The target was the putative phage metallopeptidase domain-containing protein from Thermofilum.

Target sequence: MAKLRYERDPETEKLVRKIVVCLRLDWIDPSRVYVVKSRKSASNAIARIYGLPKVFQVSLGLEPCYVIELISEKFDRLPEEEKIKVLLHELMHIPKTFSGGLRPHGRYTSKRTIDKLYAMLRDAKKSGSC

Starting nanobody, numbered sequentially along the chain: QVQLQESGGGLVQPGGSLRLSCAASGFDFEDYYMNWVRQAPGEGREWVSSIFRSDRYTYYADSVKGRFTIARDNVKNTLYLLMDSLKSDDTAVYYCARSDFPPRWSLSLIESWGQGTQVTVSS

Co-folded model of the target and the binder:
């Protein structure tokens, strides 16, 4: 009944790919970033990011990849601008190595950096370059 | 400590060519966007070009596209700008800059700057 469920979110995956290409976040392979929505999560977060651990990459013959989990009960209610800023925040946890690890919170994930990245994206969309 | 030193500026006639260099030290050169930014007399700074890792990720301002080529030598930790078909409005101080993100729309994301090298295009 109150069981955690995950579903792939291809629409948000397309948005993530667009953001990565538009902002030229060249260290992020957009074909290897996935999005799932969760329901009945016990987390207080709006979103979380997972990197595929190295031991799984080696054991399963997989390349590095990342999954952004959107906690539907909290994420779905957000205005579009805030949704994009949440996605930007999670993407900034991806280190330049793109190896399945995560960068901790710091200046890359700060409100100042995220606000600047959002402004860049908005300006690119207005100019038609995205 | 991050150090960026530009060289190769000078006086050149319209239609001429020039190659700028930027020697970089104090950081892992391949991990950052390297950028050229210019400032004409009495003007603000204008982003010119960026490169990340290799020539696969090169970006140019519309005003220089097709005339300028950015390149890097990761062995020598040196950034280059080959400028062809120079015009008088290319006259500026050219800065080498390091950034975590490409600075096309916002130079406020640049935290490290060189001292600049003067390029003057004059008949």
């Amino acid at each position: 009944m109150a069981k955690l469920r995950y579903e792939r979110d291809p629409e948000t995956e397309k948005l993530v790919r667009k953001i990565v290409v538009c902002l030229r976040l060249d260290w992020i392979d957009p074909s290897r970033v996935y999005v799932v929505k969760s329901r009945k999560s016990a987390s207080n977060a709006i979103a979380r990011i997972y990197g595929l651990p190295k031991v799984f990459q080696v054991s399963l013959g997989l390349e590095p990849c990342y999954v952004i989990e959107l906690i539907s009960e909290k994420f779905d209610r957000l205005p579009e601008e805030e949704k994009i800023k949440v996605l930007l925040h999670e993407l900034m946890h991806i280190p330049k190595t793109f190896s399945g690890g995560l960068r901790p919170h710091g200046r890359y994930t700060s409100k100042r950096t995220i606000d600047k990245l959002y402004a860049m994206l908005r300006d690119a969309k207005k100019s038609g370059s995205c | 400590q991050v150090q960026l030193q530009e060289s190769g500026g000078g006086l050149v006639q319209p239609g001429g060519s020039l190659r700028l260099s930027c020697a970089a030290s104090g950081f892992d050169f391949e991990d950052y966007y390297m950028n050229w930014v210019r400032q004409a007399p009495g003007e603000g700074r204008e982003w010119v070009s960026s490169i990340f890792r290799s020539d696969r990720y090169t970006y140019y301002a519309d005003s220089v596209k097709g005339r300028f080529t950015i390149a890097r030598d990761n062995v020598k930790n040196t950034l280059y700008l080959l400028m062809d078909s120079l015009k008088s409005d290319d006259t500026a101080v050219y800065y080498c800059a390091r950034s975590d993100f490409p600075p096309r729309w916002s130079l406020s994301l640049i935290e490290s700057w060189g001292q600049g090298t003067q390029v003057t295009v004059s008949s």

All structures and effects on binding described here were computed predictions, not measurements.

The first variant, R104->W in the binder's CDR3, was predicted to bind more weakly than the starting design, which remained the reference. R104 had lain close to the like charge of target R24, whereas tryptophan packed against that residue. Exchanging a repulsion for a packing contact would ordinarily seem helpful, so the contacts did not explain the loss.

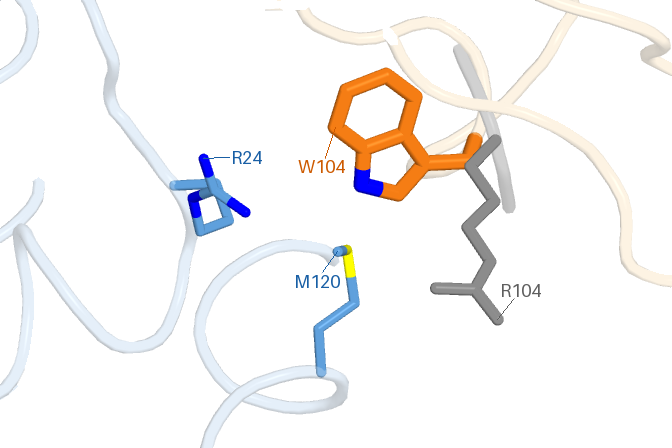
R104->W near target R24 and M120, with the old binder laid onto the new pose, the old side chain in gray, the new one in orange and target residues in blue. Dashes in these pictures mark polar contacts in a single prediction; the discussion ignores those that don't recur across predictions.

For F52->L with Y57->W, both in CDR2, the computed verdict was greatly reduced binding. In the reference, F52 lay against target D26, W27 and K96, and Y57 also rested on D26. The variant could not be placed reliably on the target. Shrinking one aromatic side chain while enlarging the other may have spoiled the fit around D26, but their effects could not be separated.

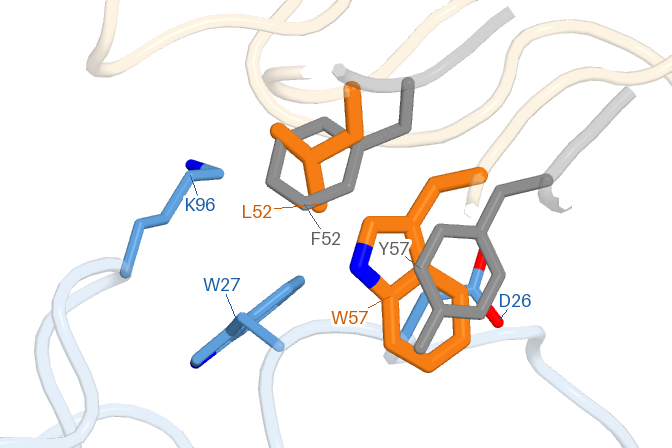
F52->L and Y57->W beside target D26, W27 and K96.

The predicted effect of R104->E with S108->Y was to reduce binding. E104 formed a salt bridge with target R24. Where S108 had only grazed target K116, the new tyrosine packed against target R112 and K116, hydrogen-bonded to T113 and made a backbone hydrogen bond to R107. However, the pose shifted. Among other changes, binder D100 traded its salt bridge with target R107 for one with K96, and binder D31 lost its backbone bond to K96. The rearrangement may have cost more than the new contacts supplied.

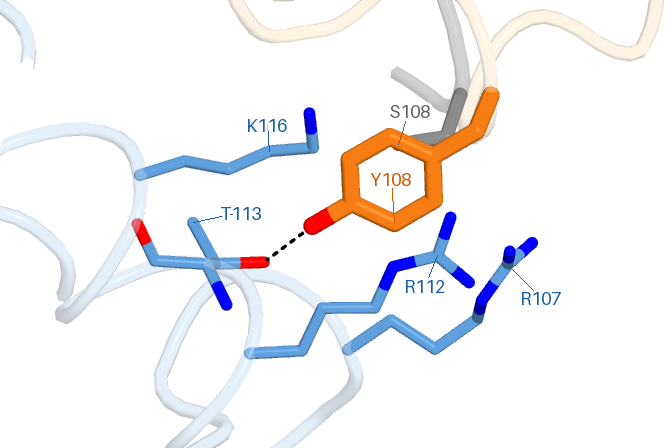
S108->Y among target R107, R112, T113 and K116, with the old binder laid onto the new pose.

If tested, the variant carrying Y57->F and D100->E was expected to fall behind the reference. F57 still rested on target D26, and E100 kept the aspartate's interactions with target K96, R107 and Y108. Elsewhere, binder W105 gained contact with target C22, while binder F101 lost its packing against target Y108. The longer acid may have nudged CDR3, showing how even conservative substitutions can disturb their neighbors.

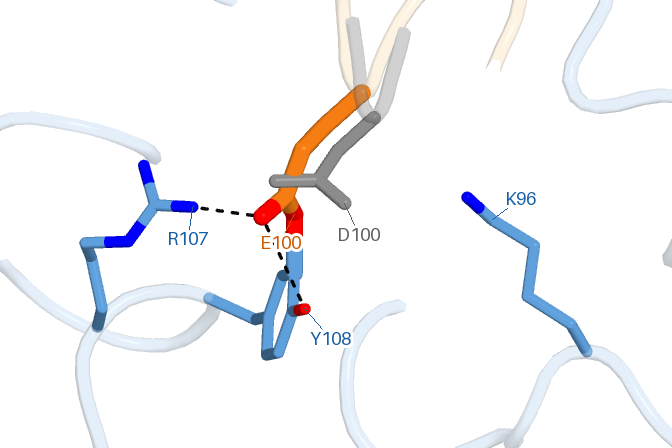
D100->E beside target K96, R107 and Y108.

With Y59->W and R104->Q, the upshot was much poorer predicted binding. Y59 in CDR2 had packed against target R24 and D26 and hydrogen-bonded to D26. Glutamine removed the positive charge near R24, but no dependable binding geometry emerged. One plausible cause was that tryptophan, bulkier and lacking the hydroxyl, could not stand in for the tyrosine.

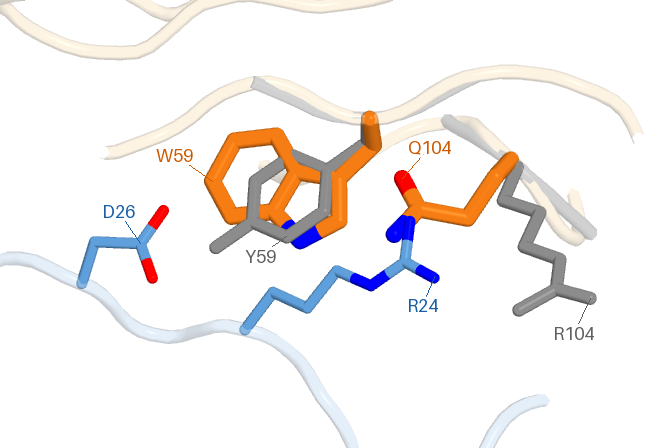
Y59->W and R104->Q near target R24 and D26, with the variant laid onto the earlier design's pose.

In the calculations, D31->K in CDR1 was predicted to weaken binding. Both residues made the same backbone hydrogen bond to target K96, so no lost contact accounted for the result. The charge reversal may have been unfavorable so near a target lysine.

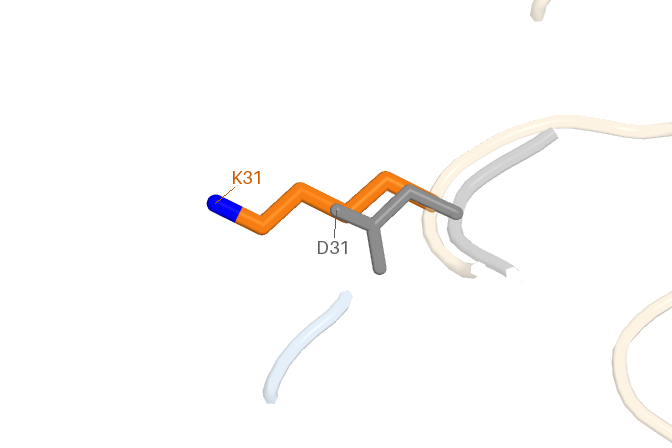
The D31->K substitution, with no target residue close enough to be drawn.

The verdict on Y33->F with P102->N was a large loss of predicted binding, and the variant's position on the target was uncertain. Y33 in CDR1 had hydrogen-bonded to target D26 and to the backbone of R24 and D26, while packing against D26 and W27. Binder P102 had leaned on R24. Phenylalanine lacks the hydroxyl that lets tyrosine make such bonds, which made it the likelier culprit, although it was not tried alone.

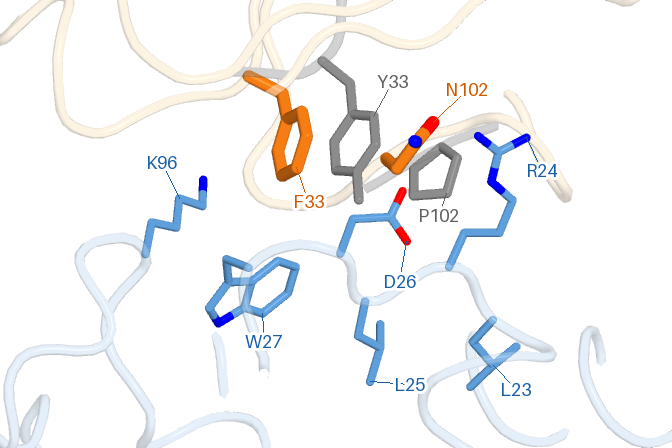
Y33->F and P102->N with target L23, R24, L25, D26, W27 and K96.

What P102->N and L109->F together did to modelled binding was improve it. N102 only brushed target L23, R24 and M120. F109 kept the leucine's contacts with target K116 and M120 and also reached L117, suggesting that the ring covered this helical surface more fully. Neither substitution could claim sole credit, and both were carried into the new reference.

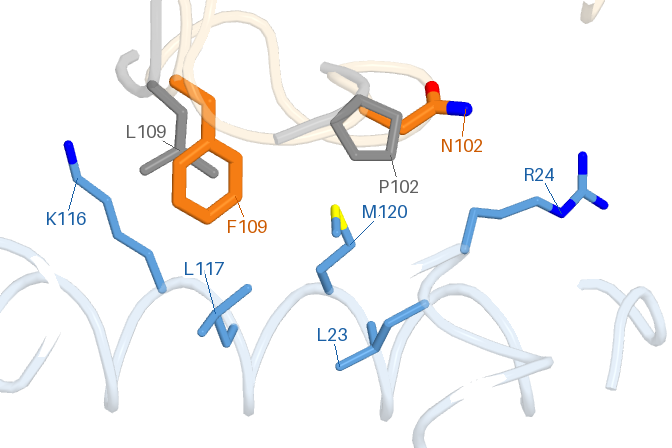
L109->F and P102->N with target L23, R24, K116, L117 and M120.

In a test, F109->G was expected to trail this new reference. The ring had covered target K116, L117 and M120, whereas glycine made only glancing contact with K116. The loss suggested that this largely nonpolar patch needed a substantial side chain to bury it.

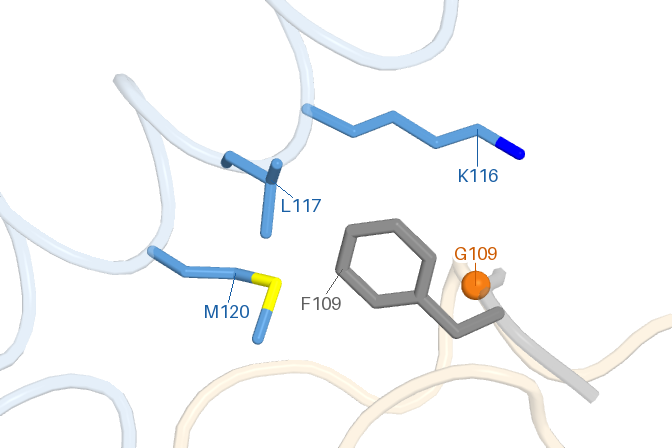
F109->G opposite target K116, L117 and M120.

As for F52->D with N102->D, the variant was predicted to bind far worse, and no trustworthy complex was obtained. The aromatic ring that had lain against target D26, W27 and K96 gave way to a small acid, which probably both sacrificed packing and repelled D26. Any cost of a second acid at the lightly engaged position 102 could not be judged separately.

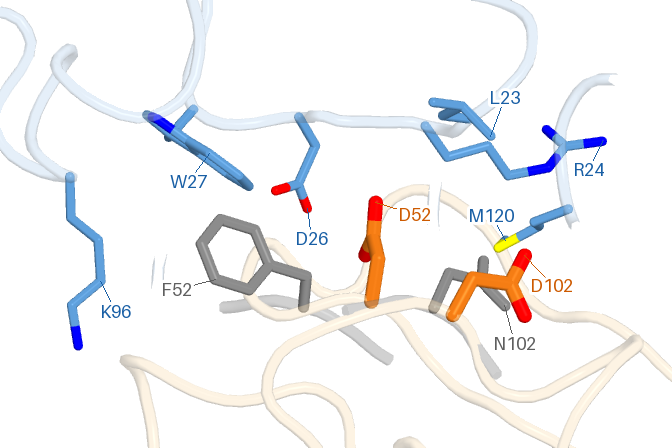
F52->D and N102->D with target L23, R24, D26, W27, K96 and M120.

The combination of D100->W and R104->W was predicted to strengthen binding greatly, and it became the reference. W100 gave up the aspartate's salt bridge to target R107 and hydrogen bond to target Y108, but kept the backbone bond to K96 and packed against K96, R103 and Y108. Binder E111 took over both surrendered polar interactions. W104, replacing a charge that had faced target R24, lay against L23, R24 and M120.

In the starting design, the same W104 had packed only against R24 and was unfavorable. Its value therefore seemed to depend on the rest of CDR3.

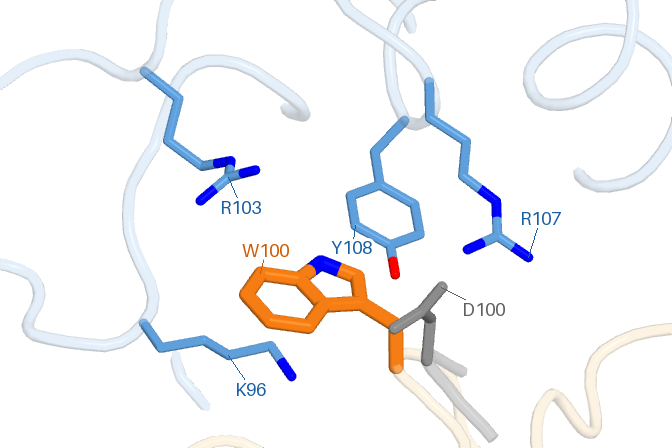
D100->W among target K96, R103, R107 and Y108.

For Y32->L with Y33->V, the computed verdict was sharply reduced binding, with no well-defined placement on the target. Y32 had merely skimmed target K96 and Y108, whereas Y33 had bonded closely to the target loop at R24 and D26. Valine offers neither the reach nor the hydroxyl of tyrosine, so suspicion again fell on position 33.

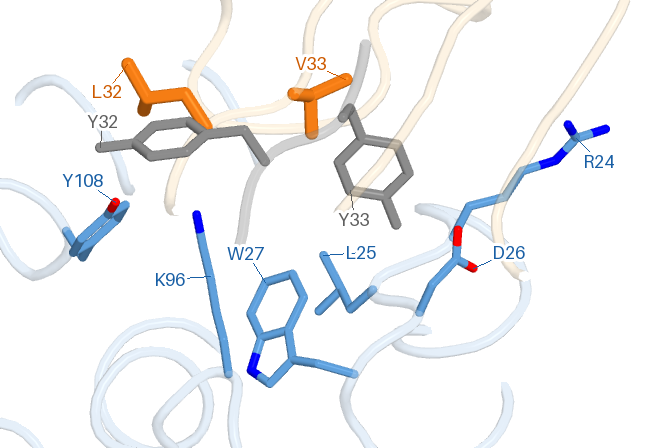
Y33->V and Y32->L with target R24, L25, D26, W27, K96 and Y108.

Relative to the reference, the effect of W105->L was to improve predicted binding, and the substitution was carried forward. Tryptophan had packed against target M120 and D123. Leucine kept both contacts and added A124. The smaller, branched side chain apparently sat more snugly against this helix, a case in which shape seemed to matter more than size.

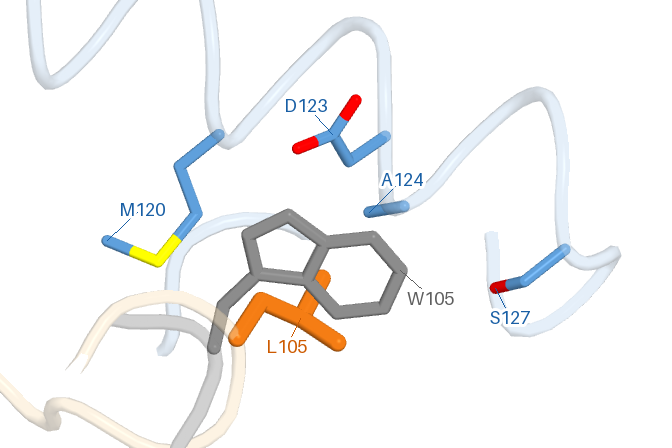
W105->L beside target M120, D123, A124 and S127.

If tested, W100->D with W104->M was expected to come out far behind the reference. Aspartate recovered its polar bonds to target R107 and Y108 but lacked the tryptophan's packing against K96 and R103, and methionine found no lasting partner. Binder F101 gained contact with target L25, but binder L105 lost target D123 and A124. The restored salt bridge evidently did not offset the packing lost along CDR3.

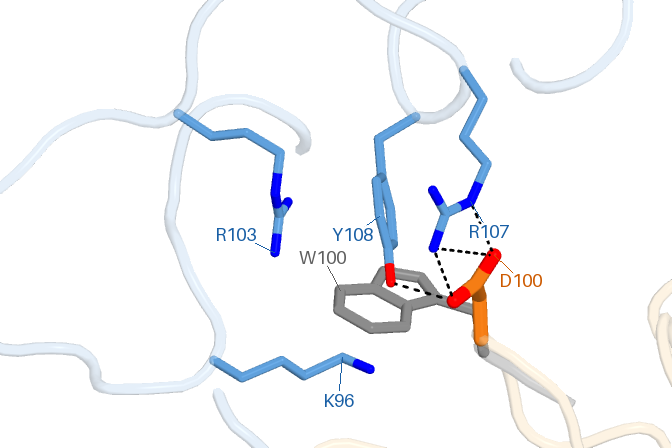
W100->D among target K96, R103, R107 and Y108.

With Y57->F alone, the upshot was about the same predicted binding, and the reference kept its tyrosine. Either ring rested on target D26, so this hydroxyl appeared dispensable. That pointed to D100->E as the source of the earlier loss when the two were paired, although the background had since changed.

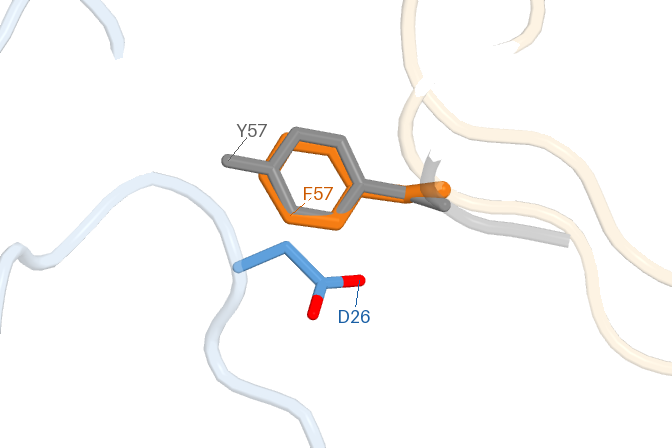
Y57->F next to target D26.

In the calculations, the reversion W104->R was predicted to weaken binding greatly. Packing against target L23, R24 and M120 gave way to a positive charge beside R24. Binder L105 also lost contact with target D123, although binder F101 gained target L25. This single substitution showed how much the predicted interface had come to rely on W104.

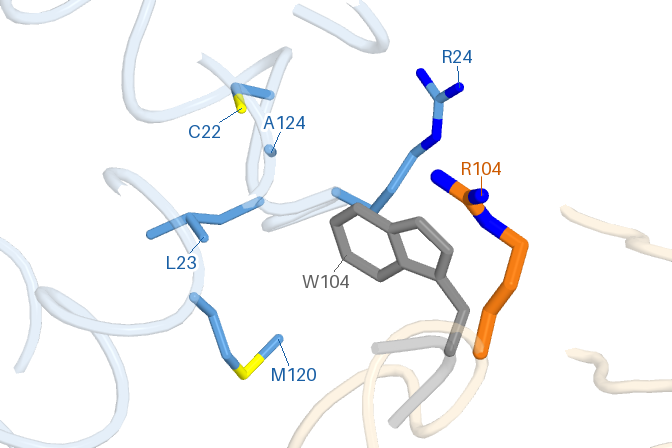
W104->R near target C22, L23, R24, M120 and A124.

The verdict on the double reversion, W100->D with W104->R, was far weaker predicted binding. D100 resumed its bonds to target R107 and Y108, while binder E111 lost its packing against R107 and its hydrogen bond to Y108, as though the two acids competed for the same partners. R104 made no consistent contact. Since W104->R alone had been very costly, the separate worth of W100 remained unresolved.

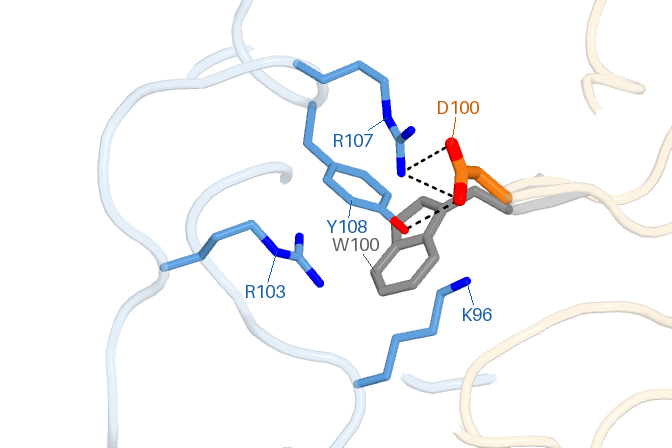
W100->D shown with target K96, R103, R107 and Y108.

What Y59->Q and F109->Y did to modelled binding was reduce it greatly. Q59 packed against target R24 and hydrogen-bonded to it, but lost the tyrosine's hold on D26. Y109 hydrogen-bonded to the backbone of target K116 and L117, yet no longer packed against L117. Binder L105 and E111 also lost packing contacts. The new hydrogen bonds seemed a poor exchange, though either substitution could have dominated.

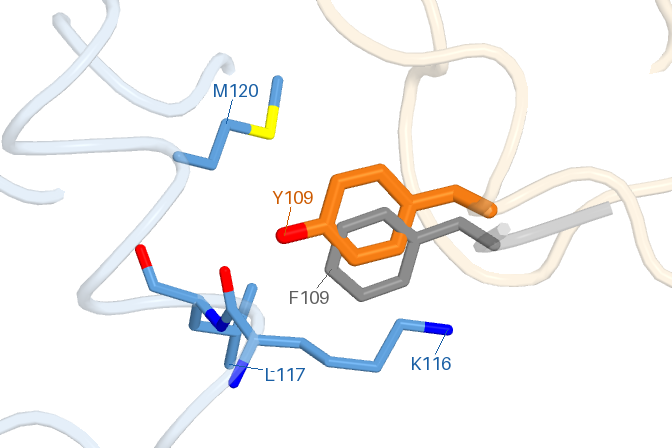
F109->Y opposite target K116, L117 and M120.

The best design was thus the reference established by W105->L, which was predicted to bind far better than the starting nanobody and had a confidently modelled interface. It carried D100->W, P102->N, R104->W, W105->L and L109->F, all in CDR3.

Final sequence: QVQLQESGGGLVQPGGSLRLSCAASGFDFEDYYMNWVRQAPGEGREWVSSIFRSDRYTYYADSVKGRFTIARDNVKNTLYLLMDSLKSDDTAVYYCARSWFNPWLSLSFIESWGQGTQVTVSS

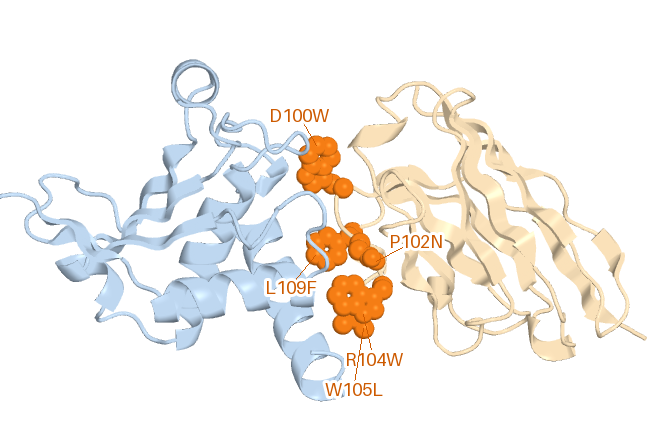
The whole final complex, with the target in pale blue, the binder in pale orange and the side chains that differ from the start as orange spheres.

Overall, the predictions favored a binder that surrounded the target loop from R24 to W27 with aromatic side chains: hydrogen-bonding tyrosines at positions 33 and 59, phenylalanine at 52, and either ring at 57. Binder D31 and R53 held target K96 through hydrogen bonds involving the backbone.

In CDR3, they favored well-fitted hydrophobic packing around the unchanged F101, which lay against target W27, M92, Y108, T113 and L117. This meant tryptophans together at binder positions 100 and 104, leucine at 105 and phenylalanine at 109, with the last three converging on target M120. Asparagine was accommodated at 102, and binder E111 supplied the acidic partner for target R107.

The predictions argued against replacing binder Y33, F52 or Y59, although these were only changed in pairs, and against lysine at 31, glycine at 109 or a return to arginine at 104. They also gave little support to adding a salt bridge or hydrogen bond at the expense of existing packing.